# An antibody Fv against TusB: a walk along the interface

Our target is protein TusB from Vibrio, and the sequence shown may be one domain of it.

Target sequence: MLHIIQSQQAIKKALFYIVSSDTILLIEDGVYCASQNHEFYQMVSGKNVFALAEDIDARGLRPYTGNDICCIDYSGFVDLTAKNIASMTWV

Starting antibody, heavy and light chains, each numbered straight through from its first residue: VH: EVQLVESGGGLVQPGGSLRLSCAASGFTFSSDDMNWVRQAPGKGLEWVANINTDGSTTYYVDSVRGRFTISRDNAKNSLYLQMNSLRAEDTAVYYCAREGWYSGVYPPNTFAYWGQGTLVTVSS VL: DIQMTQSPSTLSASVGDRVTITCRASQSINKSLAWYQQKPRKAPKLLIYKASFLLSGVPSRFSGSGSGTEFTLTISSLQPDDFATYYCQQSYGNLLTFGGGTKVEIK

The two are predicted to dock like this:
Amino acid sequence: MLHIIQSQQAIKKALFYIVSSDTILLIEDGVYCASQNHEFYQMVSGKNVFALAEDIDARGLRPYTGNDICCIDYSGFVDLTAKNIASMTWV
Amino acid sequence: EVQLVESGGGLVQPGGSLRLSCAASGFTFSSDDMNWVRQAPGKGLEWVANINTDGSTTYYVDSVRGRFTISRDNAKNSLYLQMNSLRAEDTAVYYCAREGWYSGVYPPNTFAYWGQGTLVTVSS
Amino acid sequence: DIQMTQSPSTLSASVGDRVTITCRASQSINKSLAWYQQKPRKAPKLLIYKASFLLSGVPSRFSGSGSGTEFTLTISSLQPDDFATYYCQQSYGNLLTFGGGTKVEIK
């Protein structure tokens, strides 16, 4: 299952439903969780985590993005949603 | 089309120096970290060095630290490896490898694009 | 340094066989592992990143799994084109390391 995280606080709710095989996509303000310096980083680190590069770049987060976070562009976003049978967006 | 073309390999005596070059085309060179990876004849892959997009940060495998210098010239789309105090164990094919975008994904510290390699032989 | 131990070093199999290659890290690397295929006298080709994600254009018979310290590459039905040496590579640290390689020989 794909979990799309649109805000920093949304990760807290989503974690109750995320299993080890699920994929996490951070978008909009959810990309702050990709920063090594962010308090919620440990909630996503070690999981199948992607972040939308456009949202990362818009917030100046590239230098702080953890090594276990894989950036994707809009075409990668479309591919990721298309390859998953189900998705859930957390606002 | 992404292309990476290495040059500058050859035969050199122990203690000698060589400068390897990698000419890049078909992508925005300045946006990607670049790496050198080597392979001794009949042996496995060994990562050698990394340089970030603006050249401000470099990393080296311990066996080459202090002897090799990775550098880049973003205006010329070129990556370099200056190899000094060469030893027999440095004999290898040297690959230029790009960490960067592939089909909408950027896998960190992972190399989707490689050059053909250039052979360095260190022998008396 | 994070050491990567790959096994077996050599593997012989027939077309159609299921092949499994293992890679072990000396410390946890989460899912930060890549798999490469290399044919003789050619540069390596990236197959899998983040332990389990296939790069676009890689055949679906390839799959990867694992997290932490133990990882596997599986070829579900070996094809003649799959004769190659396979390398794992940790992508977790600033100092990158490869496994020793697994040569797959087709009978």
């Amino acid at each position: 299952m794909l979990h799309i995280i649109q805000s920093q606080q949304a990760i807290k709710k989503a974690l109750f439903y995320i299993v080890s095989s699920d994929t996490i996509l951070l978008i909009e303000d959810g990309v702050y969780c990709a920063s090594q310096n962010h308090e919620f980083y440990q909630m996503v680190s070690g999981k199948n985590v992607f972040a939308l590069a456009e949202d990362i770049d818009a917030r100046g987060l590239r230098p702080y993005t953890g090594n276990d976070i894989c950036c994707i562009d809009y075409s990668g976003f479309v591919d990721l949603t298309a390859k998953n049978i189900a998705s859930m967006t957390w606002v | 089309e992404v292309q990476l073309v290495e040059s500058g390999g050859g035969l050199v005596q122990p203690g000698g120096s060589l400068r390897l070059s990698c000419a890049a085309s078909g992508f925005t060179f300045s946006s990607d970290d670049m790496n050198w990876v080597r392979q001794a004849p009949g042996k496995g892959l060994e990562w050698v060095a990394n340089i970030n997009t603006d050249g401000s940060t470099t990393y080296y495998v311990d066996s080459v630290r202090g002897r090799f210098t990775i550098s880049r010239d973003n205006a010329k789309n070129s990556l370099y490896l200056q190899m000094n105090s060469l030893r027999a164990e440095d004999t290898a094919v040297y690959y230029c490898a790009r960490e960067g975008w592939y089909s909408g994904v950027y896998p960190p510290n992972t190399f989707a694009y490689w050059g053909q390699g250039t052979l360095v032989t260190v022998s008396s | 340094d994070i050491q990567m131990t790959q096994s077996p070093s050599t593997l012989s199999a027939s077309v159609g066989d299921r092949v499994t290659i293992t890679c072990r890290a000396s410390q946890s690397i989460n899912k930060s592992l890549a798999w490469y295929q290399q044919k003789p006298r050619k540069a390596p080709k990236l197959l899998i990143y983040k332990a389990s994600f296939l790069l676009s254009g890689v055949p679906s018979r390839f799959s990867g799994s694992g997290s932490g310290t133990e990882f596997t590459l599986t070829i579900s039905s070996l094809q003649p084109d799959d004769f190659a040496t396979y390398y794992c590579q940790q992508s977790y640290g600033n100092l990158l390391t490869f496994g020793g390689g697994t040569k797959v020989e087709i009978k």

No binding has been measured here: the structures and the outcomes alike come from computation.

## The light-chain framework and its neighboring loops

Round one makes two light-chain substitutions, Y49L/Y92L, and the pair is predicted to be strongly deleterious. We keep the starting design. Light Tyr49 is a framework residue whose ring lies against target Phe50 and Cys70, both on strands. Leucine keeps only a faint touch on Cys70. Light Tyr92, in CDR3, holds target Asn67 through its own backbone, and that hydrogen bond survives the change. The likely problem is the lost aromatic surface at 49, though the two changes are not separated.

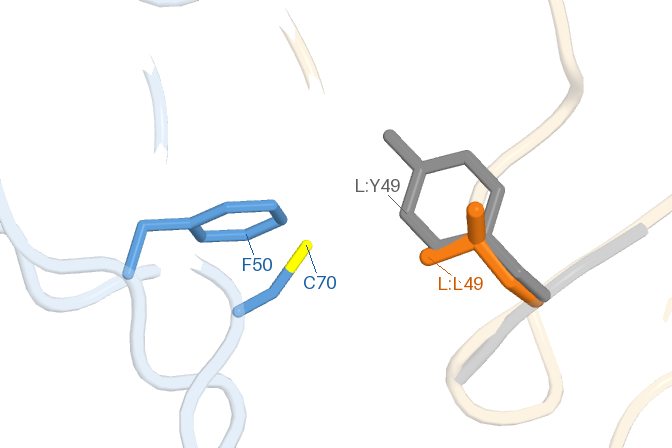
Close-up of light Y49L with target Phe50 and Cys70; the old side chain is gray, the new one orange and the target blue. The close-ups each come from a single predicted structure, whose polar contacts are dashed; the description keeps to bonds found in a majority of the models.

Next come three light-chain substitutions together, K31Q/Y49V/K50R. This set scores far below the best design so far, which stays as it is. Before the change, Lys31 in CDR1 rests on target Lys47 and Asn48, while the side chain of Lys50 in CDR2 hydrogen-bonds to the backbone of target Lys47 and Asp68. Afterward the model finds no placement it can trust, so there are no new contacts to interpret. Valine is much smaller than tyrosine, which may again cost surface at 49.

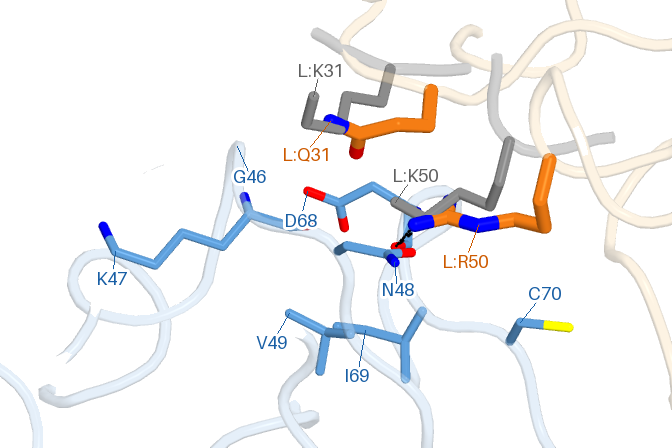
Close-up of light K50R and K31Q with target residues from Gly46 to Asp68, plus Ile69 and Cys70.

The third round pairs S32Q/F53I in the light chain. It is predicted to destabilize the complex badly, and we carry nothing forward. Gln32, in CDR1, actually gains ground: its side chain hydrogen-bonds to the backbone of target Asn67 and rests on Asp68, where serine only grazes both. Phe53, in CDR2, sits over target Asn48 and Phe50, and isoleucine keeps Phe50 alone. Light Lys31 also lets go of Lys47 and Asn48. A flat ring probably covers this patch better than a branched aliphatic chain.

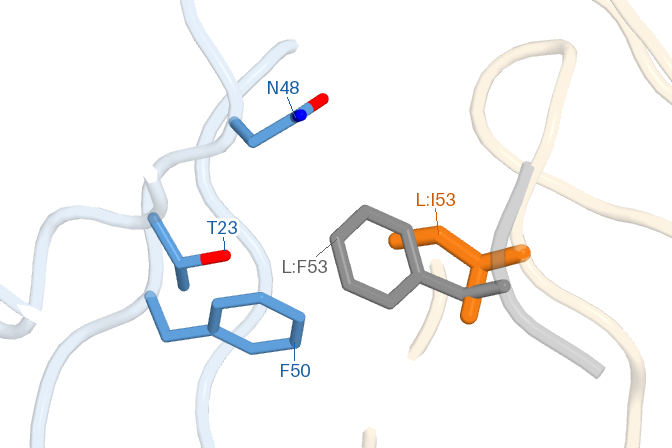
Close-up of light F53I with target Thr23, Asn48 and Phe50.

Now the same two positions with different residues, S32N/F53L. Predicted binding is weaker, plainly so, but the drop is less severe than in the previous round. The best design so far holds its place. Asn32 forms a hydrogen bond with target Asp68. Leu53, like isoleucine before it, keeps Phe50 and loses Asn48, and the contacts of light Lys31 with Lys47 and Asn48 disappear again. The loss of the aromatic ring at 53 is a plausible cause, and the new bond at 32 does not make up for whatever is lost.

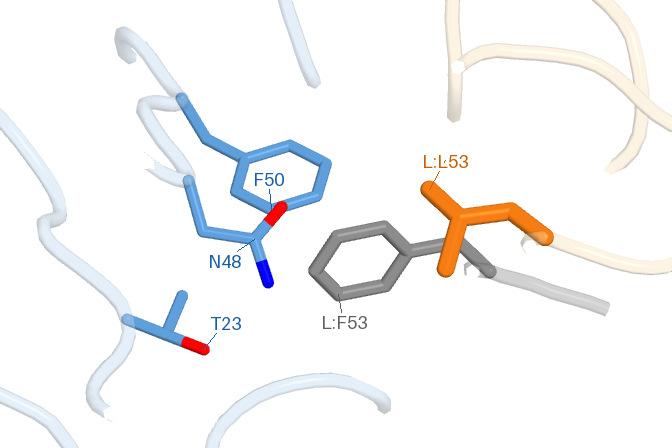
Close-up of light F53L with target Thr23, Asn48 and Phe50.

## Heavy CDR3 and light CDR1

We turn to a pair that spans both chains, heavy Y106F with light K31D. It is predicted to be strongly deleterious, and the best design so far is unchanged. Heavy Tyr106, in CDR3, pairs backbone to backbone with target Cys71 on a strand, and phenylalanine keeps that bond. At light 31, aspartate only skims Lys47, Asn48 and Asp68, where lysine had firm contact with the first two. The shorter side chain probably gives up that contact.

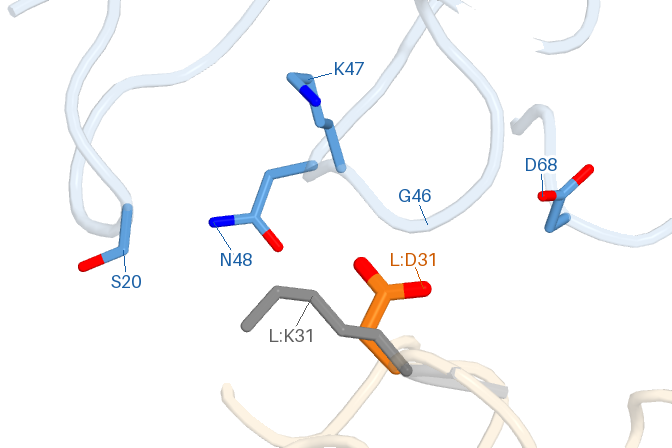
Close-up of light K31D with target Ser20, Gly46, Lys47, Asn48 and Asp68.

Back in the light chain, the next round is S32G/S52P, and it scores below the best design so far by a clear margin. We do not adopt it. Gly32 has no side chain, and the slight touch on target Asn67 and Asp68 is gone. Pro52, in CDR2, grazes Asn48 much as serine did. Nearby, light Lys31 trades its contact with Lys47 for a hydrogen bond to Asn48, and light Lys50 drops its bond to the Lys47 backbone. Losing a polar side chain at 32 may contribute, but the proline could equally matter.

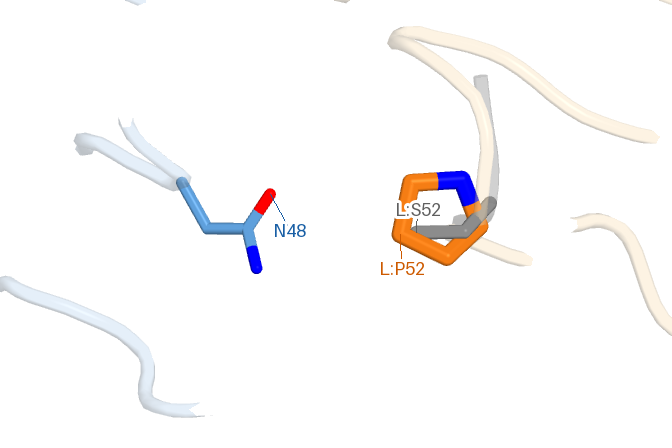
Close-up of light S52P with target Asn48.

Two heavy CDR3 substitutions follow, W101M/G104T. They are predicted to destabilize the complex severely, so the best design so far stands. Trp101 lies across target Ala53, Cys71, Ile72 and Asp73, a broad contact, and methionine holds none of it steadily. Thr104 keeps glycine's backbone pairing with Asp73 and adds contact with Ser75 and Gly76. Those extra contacts do not compensate. The simplest inference is that the large indole surface is hard to replace.

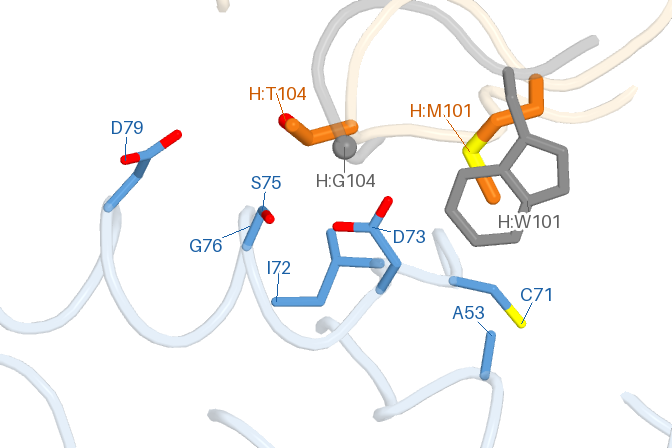
Close-up of heavy G104T and W101M with target Ala53, Cys71, Ile72, Asp73, Ser75, Gly76 and Asp79.

The same tryptophan changes again in the next round, heavy W101H with light K31L/Y92A. Predicted binding is far weaker, and nothing is carried forward. The new model is too uncertain to say where these side chains go. What is at stake is clear from the old contacts: Trp101 on its four target residues, light Lys31 on Lys47 and Asn48, and the backbone of light Tyr92 bonded to Asn67. Histidine is aromatic but much smaller than tryptophan, which may leave the patch poorly covered.

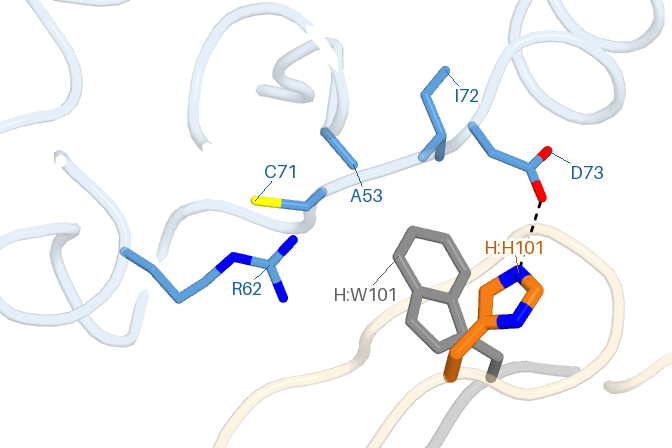
Close-up of heavy W101H with target Ala53, Arg62, Cys71, Ile72 and Asp73.

## Across the light-chain face and back to heavy CDR3

Three light-chain substitutions come next, S32T/Y49V/F53M, and together they score far below the best design so far, which we retain. Again there is no dependable placement to examine. Two of the three changes remove aromatic rings that sit side by side over target Phe50, Tyr49 reaching Cys70 as well and Phe53 reaching Asn48. Swapping both for aliphatic side chains probably strips away much of that cover.

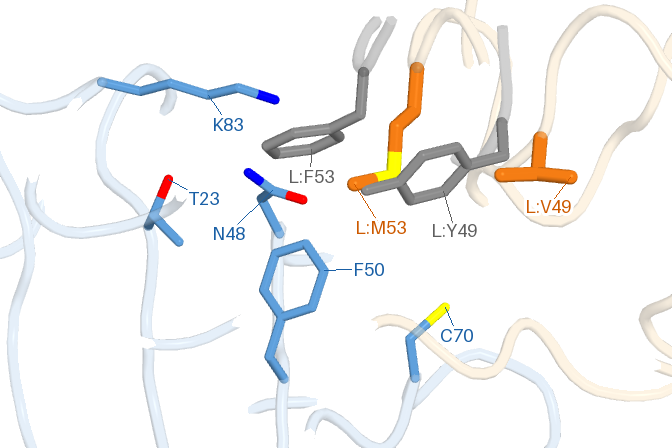
Close-up of light F53M and Y49V with target Thr23, Asn48, Phe50, Cys70 and Lys83.

Heavy Y106F returns, this time with light K31R. The pair is predicted to be deleterious, though less so than when aspartate took position 31, and the best design so far remains. Since Y106F is common to both rounds, the comparison favors arginine over aspartate at 31. Arg31 hydrogen-bonds to target Asn48 and rests against it, but gives up Lys47. Phe106 keeps its backbone bond to Cys71. The contacts don't tell us whether the missing tyrosine hydroxyl or the arginine is to blame.

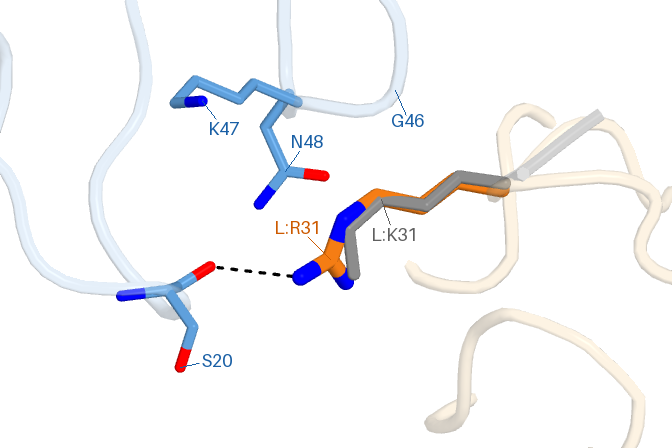
Close-up of light K31R with target Ser20, Gly46, Lys47 and Asn48.

The next round joins heavy G104A with light N30S. It scores below the best design so far, a plain loss, and is not kept. Ala104 preserves the backbone pairing with target Asp73. Light Asn30, in CDR1, rests on Gly46 in a target loop, and serine manages only a light touch there. The smaller side chain at 30 may account for part of the drop, but even one added methyl at 104 stays under suspicion.

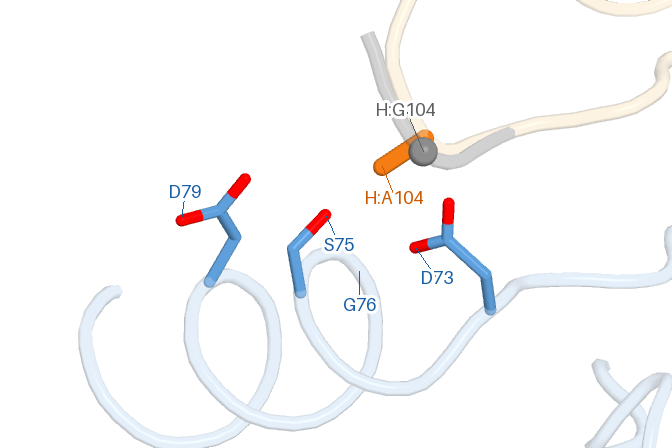
Close-up of heavy G104A with target Asp73, Ser75, Gly76 and Asp79.

Now heavy S103R/G104T with light Y49S, which is predicted to be strongly deleterious. The best design so far does not move. Ser103 merely grazes target Asp79 on a helix, Gly104 pairs with Asp73, and light Tyr49 covers Phe50 and Cys70. The changed complex has no trustworthy placement, so we can't tell whether Arg103 reaches an acidic partner. Serine at 49 is small and polar, a poor stand-in for a tyrosine ring, and that may be enough to hurt.

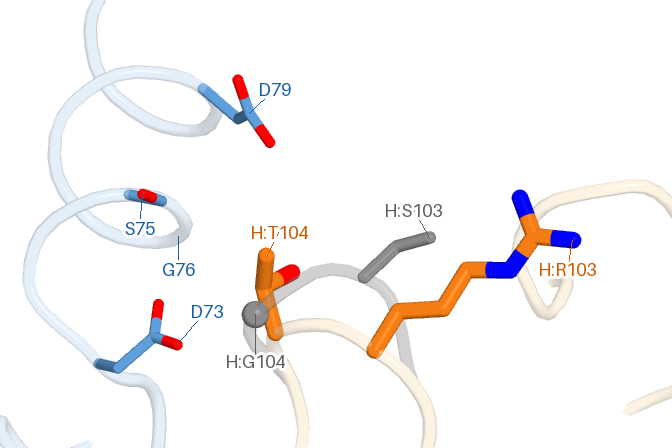
Close-up of heavy G104T and S103R with target Asp73, Ser75, Gly76 and Asp79.

Heavy CDR3 takes another double substitution, W101D/G104W. Predicted binding is far weaker, and we stay with the best design so far. The large aromatic side chain is, in effect, moved from 101 to 104, and the model no longer places the loop with any certainty. At 101, aspartate puts a negative charge where tryptophan met Ala53, Cys71, Ile72 and the acidic Asp73, so lost surface and charge repulsion are both reasonable suspects.

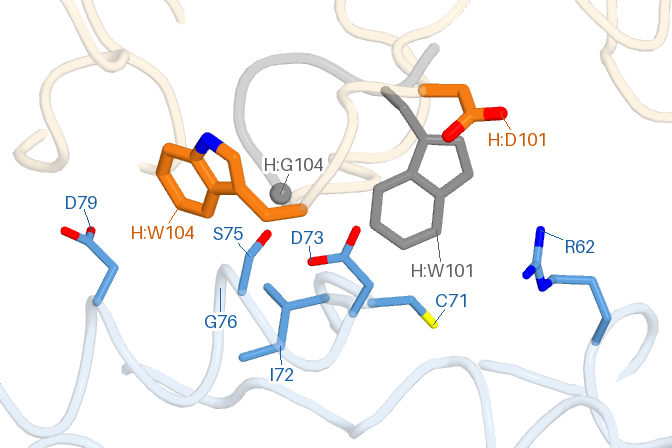
Close-up of heavy W101D and G104W with target Arg62, Cys71, Ile72, Asp73, Ser75, Gly76 and Asp79.

## Light CDR1 at target Asp68

This round combines heavy D33N with light S32N. It is predicted to be beneficial, a plain gain, and becomes the best design so far. Light Asn32 now hydrogen-bonds to target Asp68, where serine hardly reached, and neighboring light Asn30 also bonds to Asp68 and rests on it. Light Lys50 loses its bond to the Lys47 backbone. Heavy residue 33, in CDR1, has no steady target contact before or after, so the contacts give it no visible role. A neutral polar side chain facing a negative charge fits the gain, but the credit belongs to the pair.

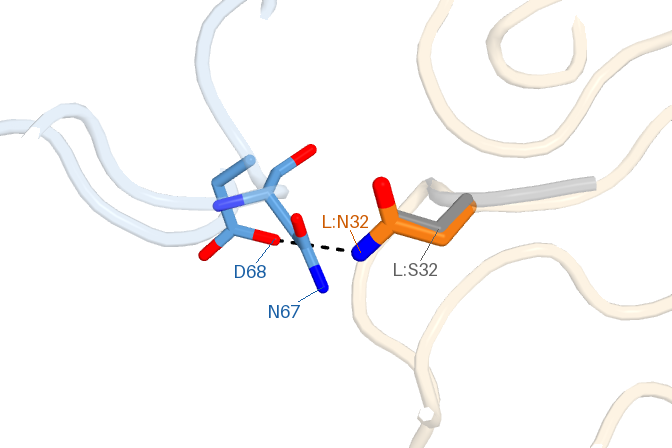
Close-up of light S32N with target Asn67 and Asp68.

Building on that design, we try heavy Y106L with light Y92E. The pair is predicted to be strongly deleterious and is dropped. Leu106 still pairs with the backbone of target Cys71. Glu92 only brushes Asn67, and the backbone hydrogen bond that Tyr92 made there is gone. Light Asn30 also loses Asp68, and light Lys31 loses Lys47. The added negative charge near Asp68 may disturb this corner, though the lost ring at 106 could matter too.

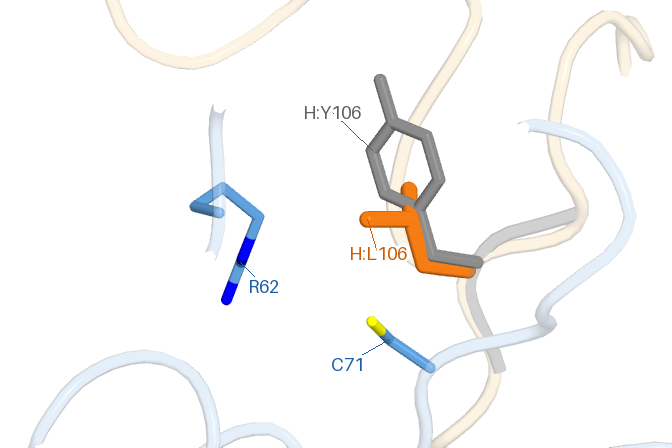
Close-up of heavy Y106L with target Arg62 and Cys71.

The next two substitutions are both to arginine in the light chain, N32R/K50R. Together they score far below the best design so far, which we keep. On paper Arg32 looks attractive, since it forms a salt bridge with target Asp68. Yet light Asn30 loses its own contacts with Asp68, light Lys31 leaves Lys47, and Arg50 keeps its bond to the Asp68 backbone but not the one to Asn67. Arginine's bulk probably crowds out the neighbors, and one strong charge pair does not repay that.

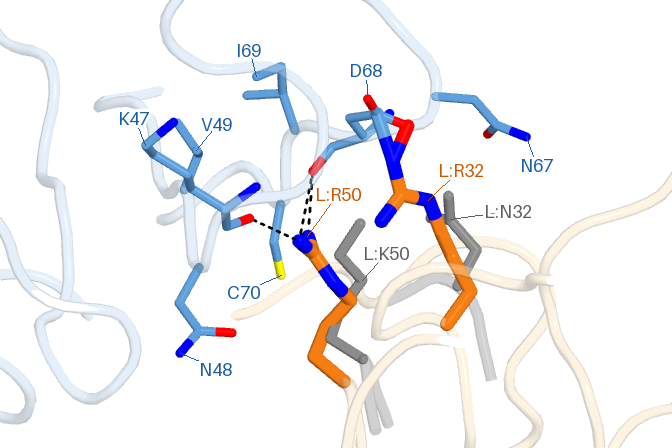
Close-up of light K50R and N32R with target residues from Lys47 to Val49 and from Asn67 to Cys70.

## Light CDR1 with light and heavy CDR3

Two light-chain substitutions come next, N30H/G93N. They are predicted to stabilize the complex, a clear step up, and the pair is carried forward. His30 does what Asn30 did: it rests on target Gly46 and Asp68 and hydrogen-bonds to Asp68. Asn93, in CDR3, newly grazes Asn67, where glycine had no steady contact. The contacts hardly change, so they don't really explain the gain. Histidine's larger ring may simply fill the space at 30 better.

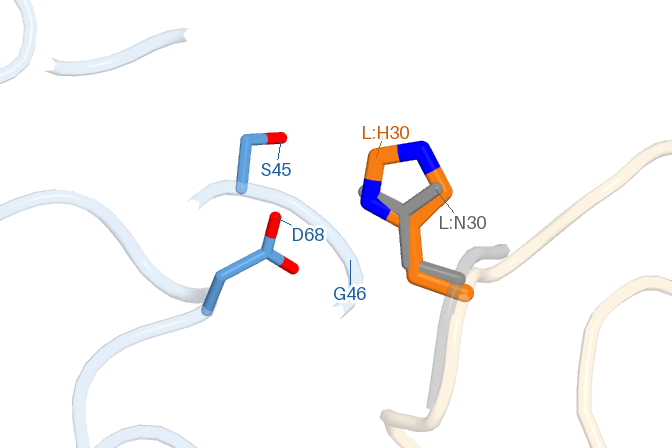
Close-up of light N30H with target Ser45, Gly46 and Asp68.

On top of that we place heavy S103K/P108Q with light S91Q. The trio is predicted to be beneficial, again by a plain margin, and becomes the best design so far. Heavy Pro108 had only light contact with target Asn67, Ile69 and Cys70, whereas the side chain of Gln108 hydrogen-bonds to the backbone of Asn67 and Ile69. Lys103 lightly meets Ser75 and the acidic Asp79. Light Gln91 has no steady contact, and light Lys50 lets go of the Asp68 backbone. Glutamine can form hydrogen bonds that proline's side chain cannot, a likely but unisolated source of the gain.

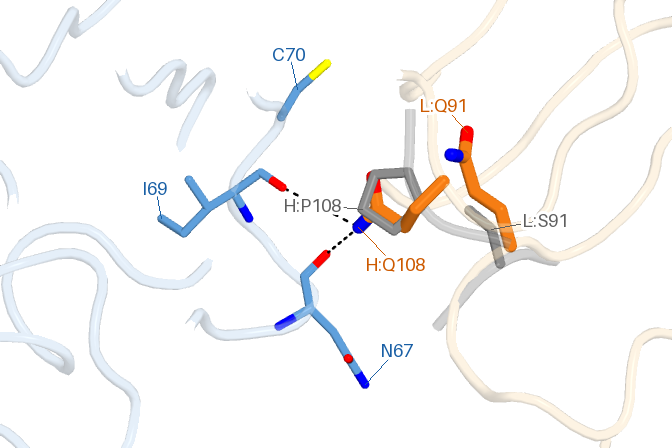
Close-up of heavy P108Q and light S91Q with target Asn67, Ile69 and Cys70.

That last design is the best overall, and it is predicted to bind far more strongly than the starting antibody.

Final antibody, heavy and light chains: VH: EVQLVESGGGLVQPGGSLRLSCAASGFTFSSDNMNWVRQAPGKGLEWVANINTDGSTTYYVDSVRGRFTISRDNAKNSLYLQMNSLRAEDTAVYYCAREGWYKGVYPQNTFAYWGQGTLVTVSS VL: DIQMTQSPSTLSASVGDRVTITCRASQSIHKNLAWYQQKPRKAPKLLIYKASFLLSGVPSRFSGSGSGTEFTLTISSLQPDDFATYYCQQQYNNLLTFGGGTKVEIK

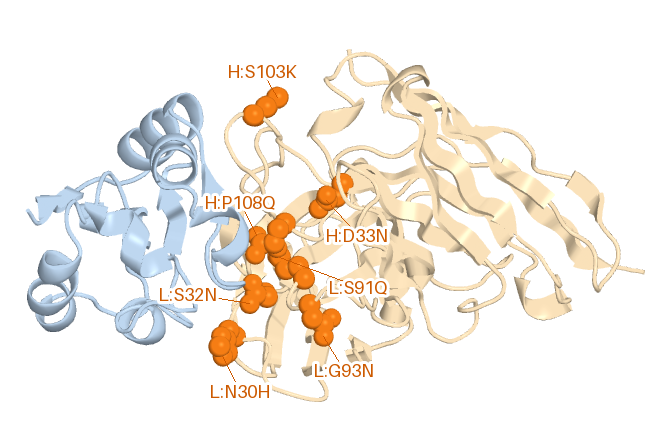
The whole final complex, target pale blue and binder pale orange, with the side chains that differ from the start as orange spheres.

## What this target wants from a binder

The predictions favor large aromatic side chains over the target's strands. Heavy Trp101 spans Ala53, Cys71, Ile72 and Asp73, and methionine, histidine and aspartate all appear in rounds that fall far behind. Light Tyr49 and Phe53 cover Phe50 with Cys70 and Asn48, and every smaller or aliphatic replacement sits in a losing round. Each of those rounds changes something else too, so the pattern is suggestive, not proven.

Around target Asp68, the favored side chains are polar and of modest size: asparagine at light 32 and histidine at light 30. Arginine at 32 gains a salt bridge and still loses, alongside K50R. The advice is to satisfy that charge without displacing the neighbors.

Lysine is the favored residue at light 31 and light 50, beside the loop of Lys47 and Asn48 and the backbone near Asn67. Even arginine, the closest substitute, appears only in losing rounds at both positions.

Backbone pairing matters along heavy CDR3, from Gly104 to Asp73 and from Tyr106 to Cys71, but keeping those bonds is not enough. Substitutions at both positions can preserve the bond and still come with weaker predicted binding, so glycine and tyrosine are the safer choices. Light Tyr92 is similar: leucine keeps its backbone bond to Asn67, yet its round also fails.

At the edge of the heavy loop there is room for polar side chains. Glutamine at 108 can reach the backbone of Asn67 and Ile69, and lysine at 103 sits near Asp79, though they arrive together and can't be ranked. What to avoid, on these predictions, is trimming the aromatic rings, or trading several modest contacts for a single showy one.